Designing a minibinder against an HTH cro/C1-type protein

The target is an HTH cro/C1-type domain-containing protein, a member of a helix-turn-helix family known for binding DNA.

Target sequence: MITCNIRILMAKHKIDDIQELINRSGLSRNAINRLYKGTNAEIEATSLKTLITLCKVFNCKLSDLLEYTPDSPEE

The starting binder has 90 residues: SETPTMTITVDGETYTITIEEIGENKYRVSVVGDPEKAAIITFTKEGDEVKITITNVKTGETKEDTIPAEYFDRPDPALPAFLFRKFVFN

A model of the two together, with the target as the first chain:
């Protein structure tokens, strides 16, 4: 599955809430919420442009923001 | 276990995909059980940018995009899988 590290990156950059991230990025609240609290399907539906904008804000790579985790049938 | 697999959901339908690295920064992503539903994805560094090329295997349709190279590192399966979903199912 694809997971998003937006919460970790916000904490690293001392961005305490979504409004502050909106202000720094210019992204809509809905676009950020898809990544912040969305399902895997909502994360997967996010635009590449949104991800690049966040990389610019966090000064990070796409691989820091999106992470592949193998799907396991649960143990 | 050698070739990464994951599930994606498109319009309420769940698909299992495989992400196979077939060359340096080149990937084949395909739907399990429907090998014609597949794409070839290539990442090419061109100066300050990375050119992304996505080719639909069945139709030969190709789309291109670019991203700033400073935000690209060696890809893991997340980025090819993400792009496949957007291009093939869009």
């Amino acid at each position: 599955m694809i997971t998003c590290n937006i919460r970790i990156l916000m904490a690293k950059h001392k961005i305490d809430d979504i409004q502050e991230l909106i202000n720094r990025s210019g992204l809509s609240r809905n676009a950020i919420n898809r990544l912040y609290k969305g399902t895997n399907a909502e994360i997967e539906a996010t635009s590449l442009k949104t991800l690049i904008t966040l990389c610019k804000v966090f000064n990070c790579k796409l691989s820091d923001l999106l992470e592949y985790t193998p799907d396991s049938p649960e143990e | 276990s050698e070739t990464p697999t994951m599930t994606i959901t498109v319009d309420g339908e769940t698909y299992t995909i495989t992400i196979e690295e077939i060359g340096e920064n080149k990937y084949r992503v395909s739907v399990v059980g429907d090998p014609e539903k597949a794409a070839i994805i290539t990442f090419t560094k061109e100066g300050d940018e990375v050119k992304i090329t996505i080719t639909n295997v069945k139709t030969g349709e190709t789309k291109e995009d670019t991203i700033p190279a400073e935000y690209f590192d060696r890809p893991d399966p997340a980025l090819p899988a993400f792009l496949f979903r957007k291009f093939v199912f869009n």

The site combines a helical surface, including target E44, A45, L48 and I52, with a loop carrying target K61 and strands carrying target M1, I2 and L66 to Y68. The binder meets it with strands, loops and a helix. Residues not labelled as the target's belong to the binder.

All structures and binding effects described here come from computation rather than experiment. Each mutant is made from the best design so far, called the reference, and compared with it.

The first mutant, F72Q, replaces a loop phenylalanine that only grazes target K61. The predicted consequence is weakened binding. Q72 makes no lasting contact, and packing on target E44, E67 and Y68 thins elsewhere. The ring may help organize the binder's own structure.

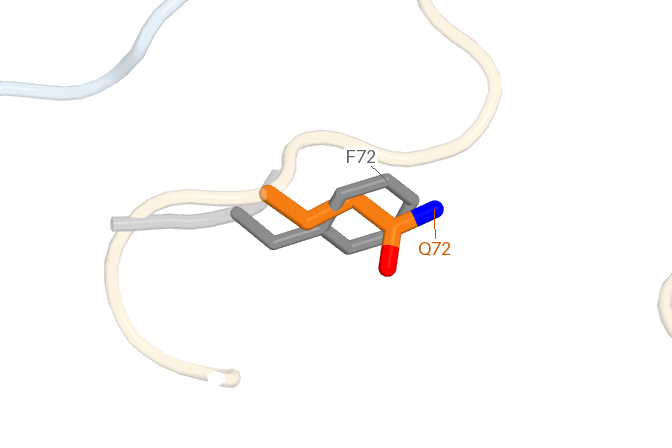
F72Q, with the old side chain gray and the new one orange; target residues, blue in close-ups, are too distant to appear here. The close-ups each come from a single predicted structure, whose polar contacts are dashed; only those that persist from model to model count as bonds in the text.

I8H+I67Y+P77L changes strand residue I8, against target E44, strand residue I67, against target L48 and I52, and helix residue P77, against target Y68. In short, much worse binding is expected. Y67 keeps its partners, but H8 and L77 hardly reach theirs. Looser packing is a plausible cause, though no single mutation can be blamed.

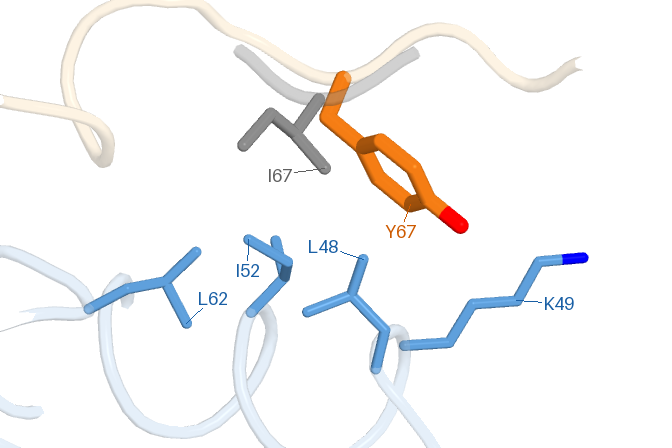
I67Y beside target L48, K49, I52 and L62.

A78V enlarges a helix alanine resting on target L66, E67 and Y68. For predicted binding, it is essentially inconsequential, and the reference stands. Valine touches the same residues, while a backbone hydrogen bond to target Y68 passes from T5 to T7. A small adjustment apparently accommodates the extra bulk.

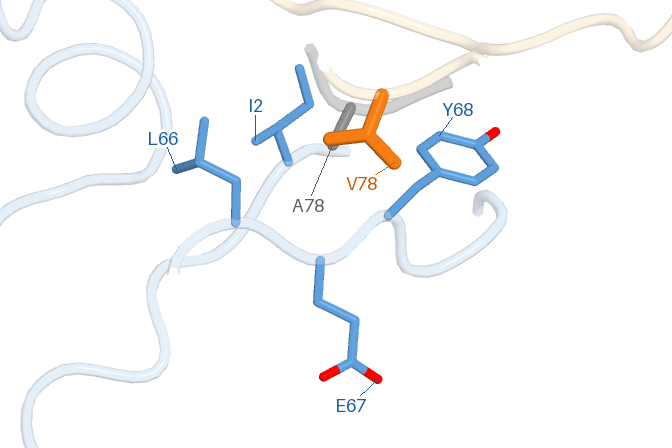
A78V beside target I2, L66, E67 and Y68.

M6R+A78P+L79K alters that alanine along with M6, which lies against target M1, I2 and Y68, and L79, which touches target L62. With these mutations, predicted affinity falls steeply. The mutant cannot be placed reliably on the target, so its contacts are unknown. Charges in nonpolar surroundings and a proline in the helix could each contribute.

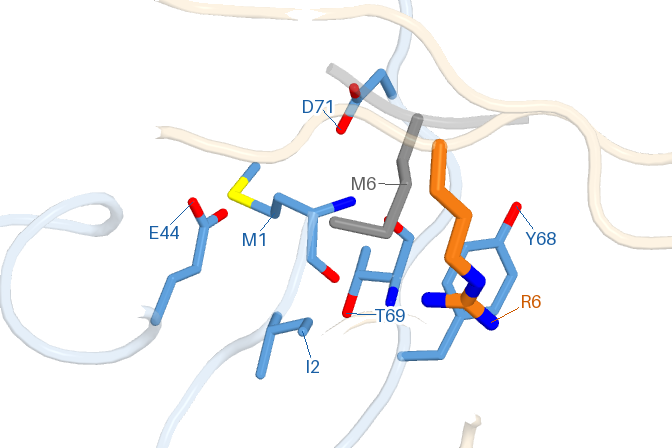
M6R, overlaid on the reference pose, near target M1, I2, E44 and Y68.

A78M puts a long side chain in place of the alanine facing target L66 to Y68. The modelled consequence is weaker binding. Methionine retains only target L66, and both P4 and P77 lose target Y68. Since valine is tolerated, the space here probably admits a compact side chain but not an extended one.

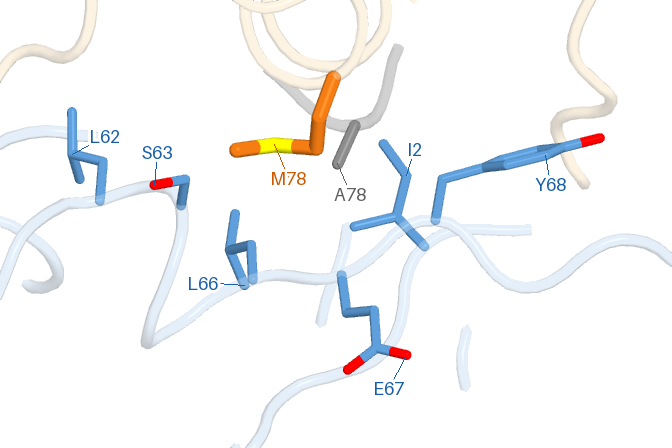
A78M among target I2, L62, S63 and L66 to Y68.

F82I replaces a helix phenylalanine that contacts target E44, T46, L48, L51 and L66. The short version is a prediction of far better binding, and this mutant becomes the reference. I82 rests against target I2 and E44. The narrower reach does not itself explain the gain, but a compact hydrophobic group may let the helix seat more comfortably than the ring does.

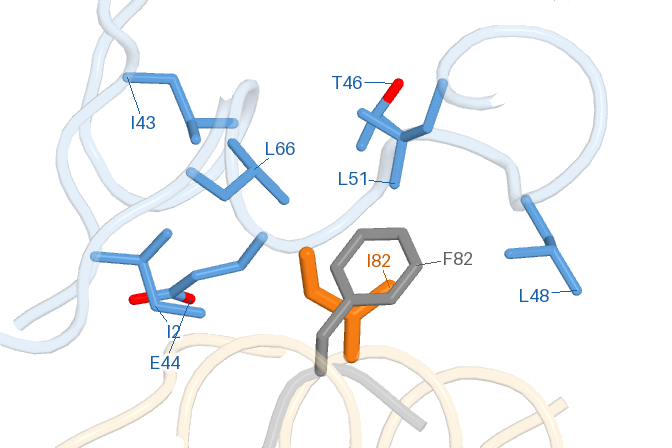
F82I among target I2, E44, T46, L48, L51 and L66.

T9Y+D76I+I82H comes next. In the new reference, T9 touches target A41 and makes a backbone hydrogen bond to target E44, D76 hydrogen-bonds to the backbone of target Y68, and I82 meets target I2 and E44. For computed binding, the combination is very harmful, and no dependable pose emerges. Isoleucine cannot supply aspartate's side-chain hydrogen bond, and histidine makes position 82 more polar, but the individual effects remain unresolved.

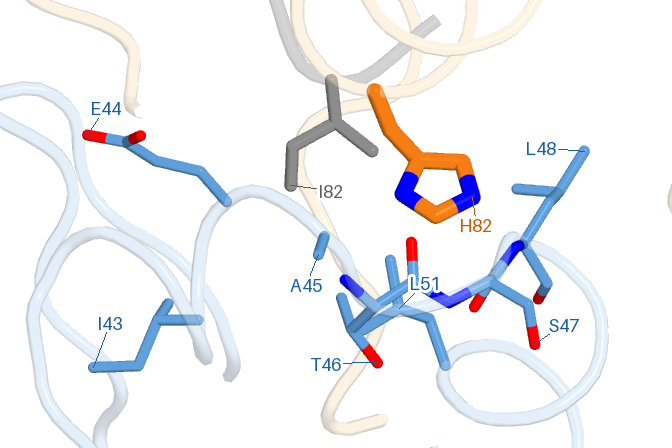
I82H, overlaid on the reference pose, near target I43 to L48 and L51.

D73E+R74P+A78V changes two loop residues that hydrogen-bond to target S63, with D73 also touching target K61, and the alanine now against target I2, L66 and Y68. With this set, modelled affinity falls. E73 forms a salt bridge with target K61 and V78 adds target E67, but both bonds to target S63 vanish. Valine's earlier neutrality points tentatively to the loop mutations.

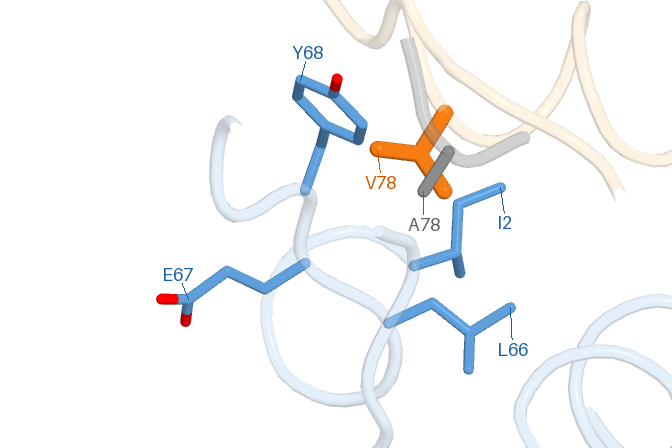
A78V in the triple mutant, beside target I2, L66, E67 and Y68.

T7Y alters a strand residue whose backbone hydrogen-bonds to target D71. The expected consequence is roughly preserved binding, so T7 stays. Tyrosine keeps the bond and also leans on target D71, while A78 loses target Y68. The tolerance may reflect a bond that needs no particular side chain.

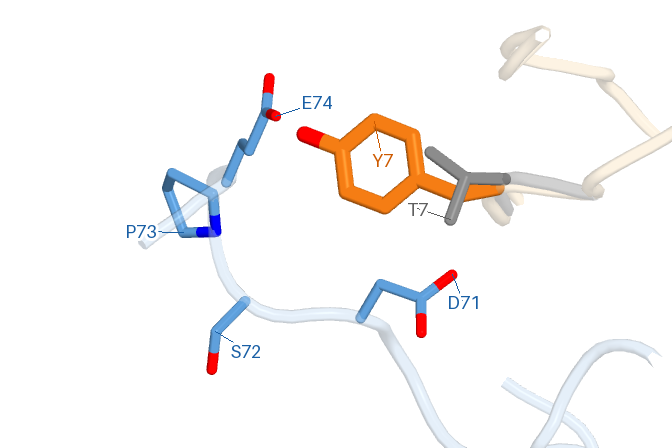
T7Y beside target D71, S72, P73 and E74.

E24R+T55V+E70Q changes two residues without stable target contacts, plus loop residue E70, whose backbone bonds to target K61. In brief, better binding is predicted, and all three mutations enter the reference. Q70 keeps the bond, R24 and V55 remain unengaged, and A78 loses target Y68, so the contacts do not explain the gain. Altered charge or valine's preference for strands might contribute.

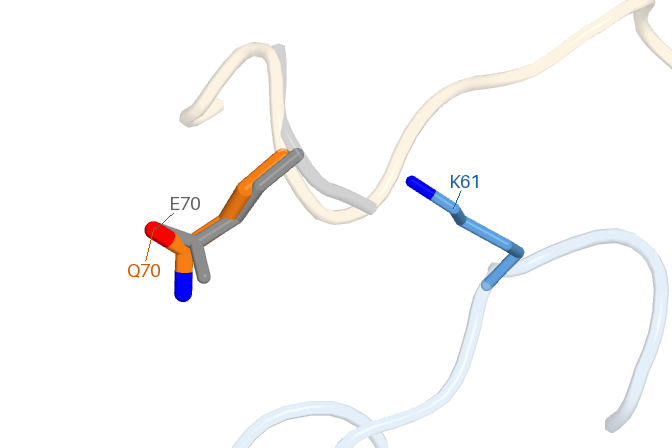
E70Q beside target K61.

R85T shortens a helix arginine lying against target E44 and A45. For modelled binding, it is severely harmful. T85 has no persistent contact, and a new one between K86 and target S47 does not compensate. Arginine probably supplies both reach and a positive charge near the acidic target E44.

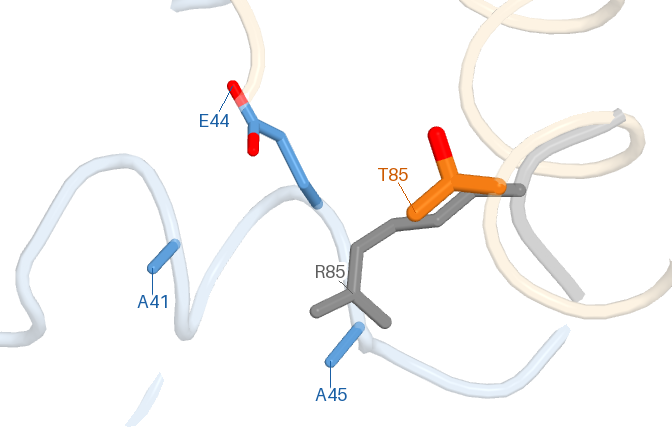
R85T near target A41, E44 and A45.

P4I+P68A+R85T removes the same arginine together with P4, which touches target Y68, and P68, which touches target I52. With all three, predicted affinity drops sharply. I4 keeps its partner, A68 loses its own, and T85 merely brushes target E44. Judging from the single mutant, R85T could account for this result.

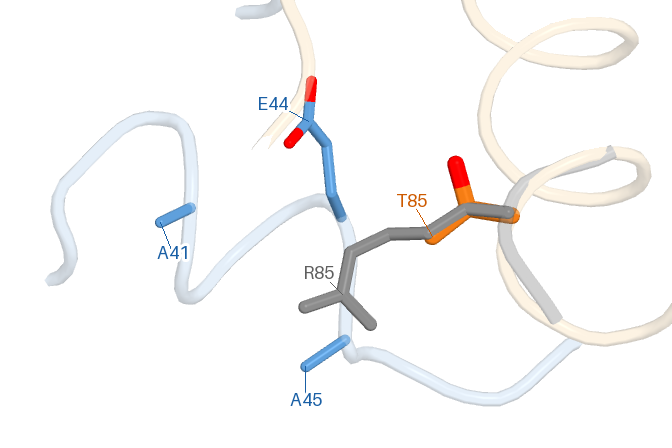
R85T in the triple mutant, near target A41, E44 and A45.

D65E lengthens a strand residue that scarcely reaches target L48. The computed consequence is about the same binding, and D65 is kept. Glutamate settles against target L48, while K86 stops packing against target A45. An acidic side chain probably gains little from touching leucine.

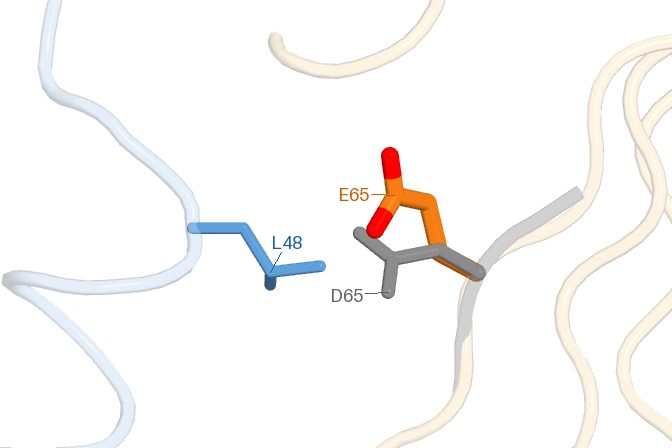
D65E beside target L48.

T3K+D65E+P80I combines that mutation near target L48 with changes at loop and helix positions that lack steady target contacts. The short version is that binding is expected to worsen. K3 and I80 remain unengaged and E65 again meets target L48. Packing grows at target L62 and L66 but recedes at target M1, E67 and Y68. Because D65E alone is neutral, an indirect effect of the other mutations seems likely.

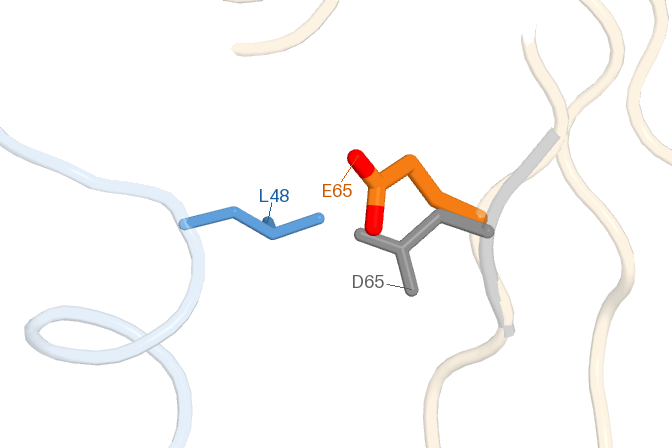
D65E in the triple mutant, beside target L48.

D73S shrinks the loop aspartate resting on target K61. For predicted binding, it makes little difference and is not carried forward. Serine trades that packing for a hydrogen bond to target S63, apparently an even exchange.

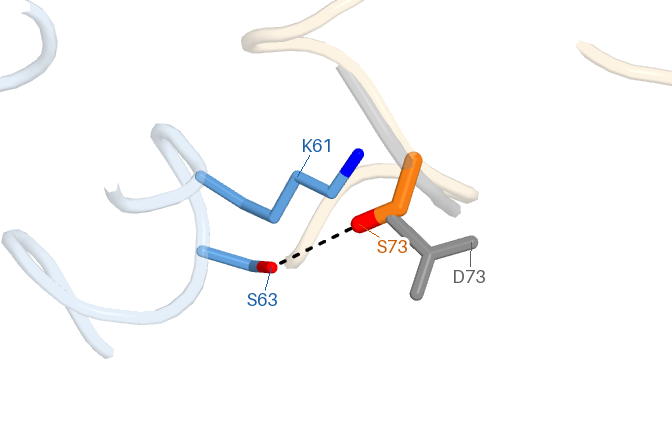
D73S near target K61 and S63.

P4A+Q70K+I82F changes the proline against target Y68, the glutamine whose backbone bonds to target K61, and the isoleucine against target I2 and E44. With this combination, computed affinity falls greatly. A4 and K70 keep those contacts, and F82 regains its original partners, while D76 no longer packs against target E67 and Y68. The earlier F82I result makes the restored ring the leading suspect, although this mutant does not isolate it.

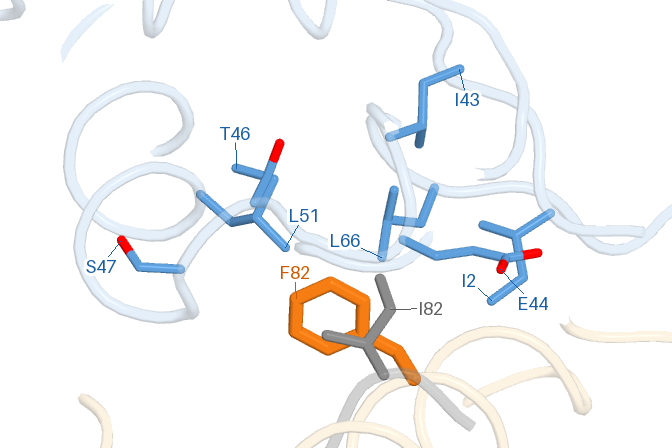
I82F among target I2, E44, T46, L51 and L66.

The best design is therefore E24R+T55V+E70Q+F82I, which has a confidently modelled interface and is predicted to bind far better than the start.

Final sequence: SETPTMTITVDGETYTITIEEIGRNKYRVSVVGDPEKAAIITFTKEGDEVKITIVNVKTGETKEDTIPAQYFDRPDPALPAILFRKFVFN

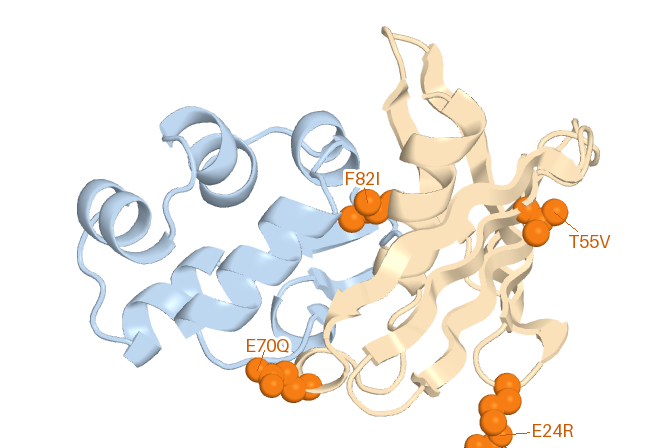
The final complex, with the target pale blue, the binder pale orange and side chains that differ from the start as orange spheres.

Against this target, the predictions favor a helix with carefully sized side chains. Position 82 does best with compact, hydrophobic isoleucine against target I2 and E44. Position 78 suits alanine or valine against the target strand, and position 85 favors long, positive arginine over target E44 and A45. R24, V55 and Q70 are favored as a group, for reasons that remain unclear.

Around the helix, the modelled interface keeps nonpolar M6 on target M1, I2 and Y68, I8 on target E44, and I67, P68 and Y71 around target I52. Hydrogen bonds involving backbone atoms come from T5, T9, Q70, Y71, D76 and K86. None of these positions is tested alone, so their requirements are less certain. Positions 7, 65 and 73 tolerate the single mutations tried.

The predictions argue against phenylalanine at 82, methionine at 78, threonine at 85 and glutamine at 72, and more tentatively against charges at 6 and 79. They appear to reward a side chain that fits its space more than one that simply touches more of the target.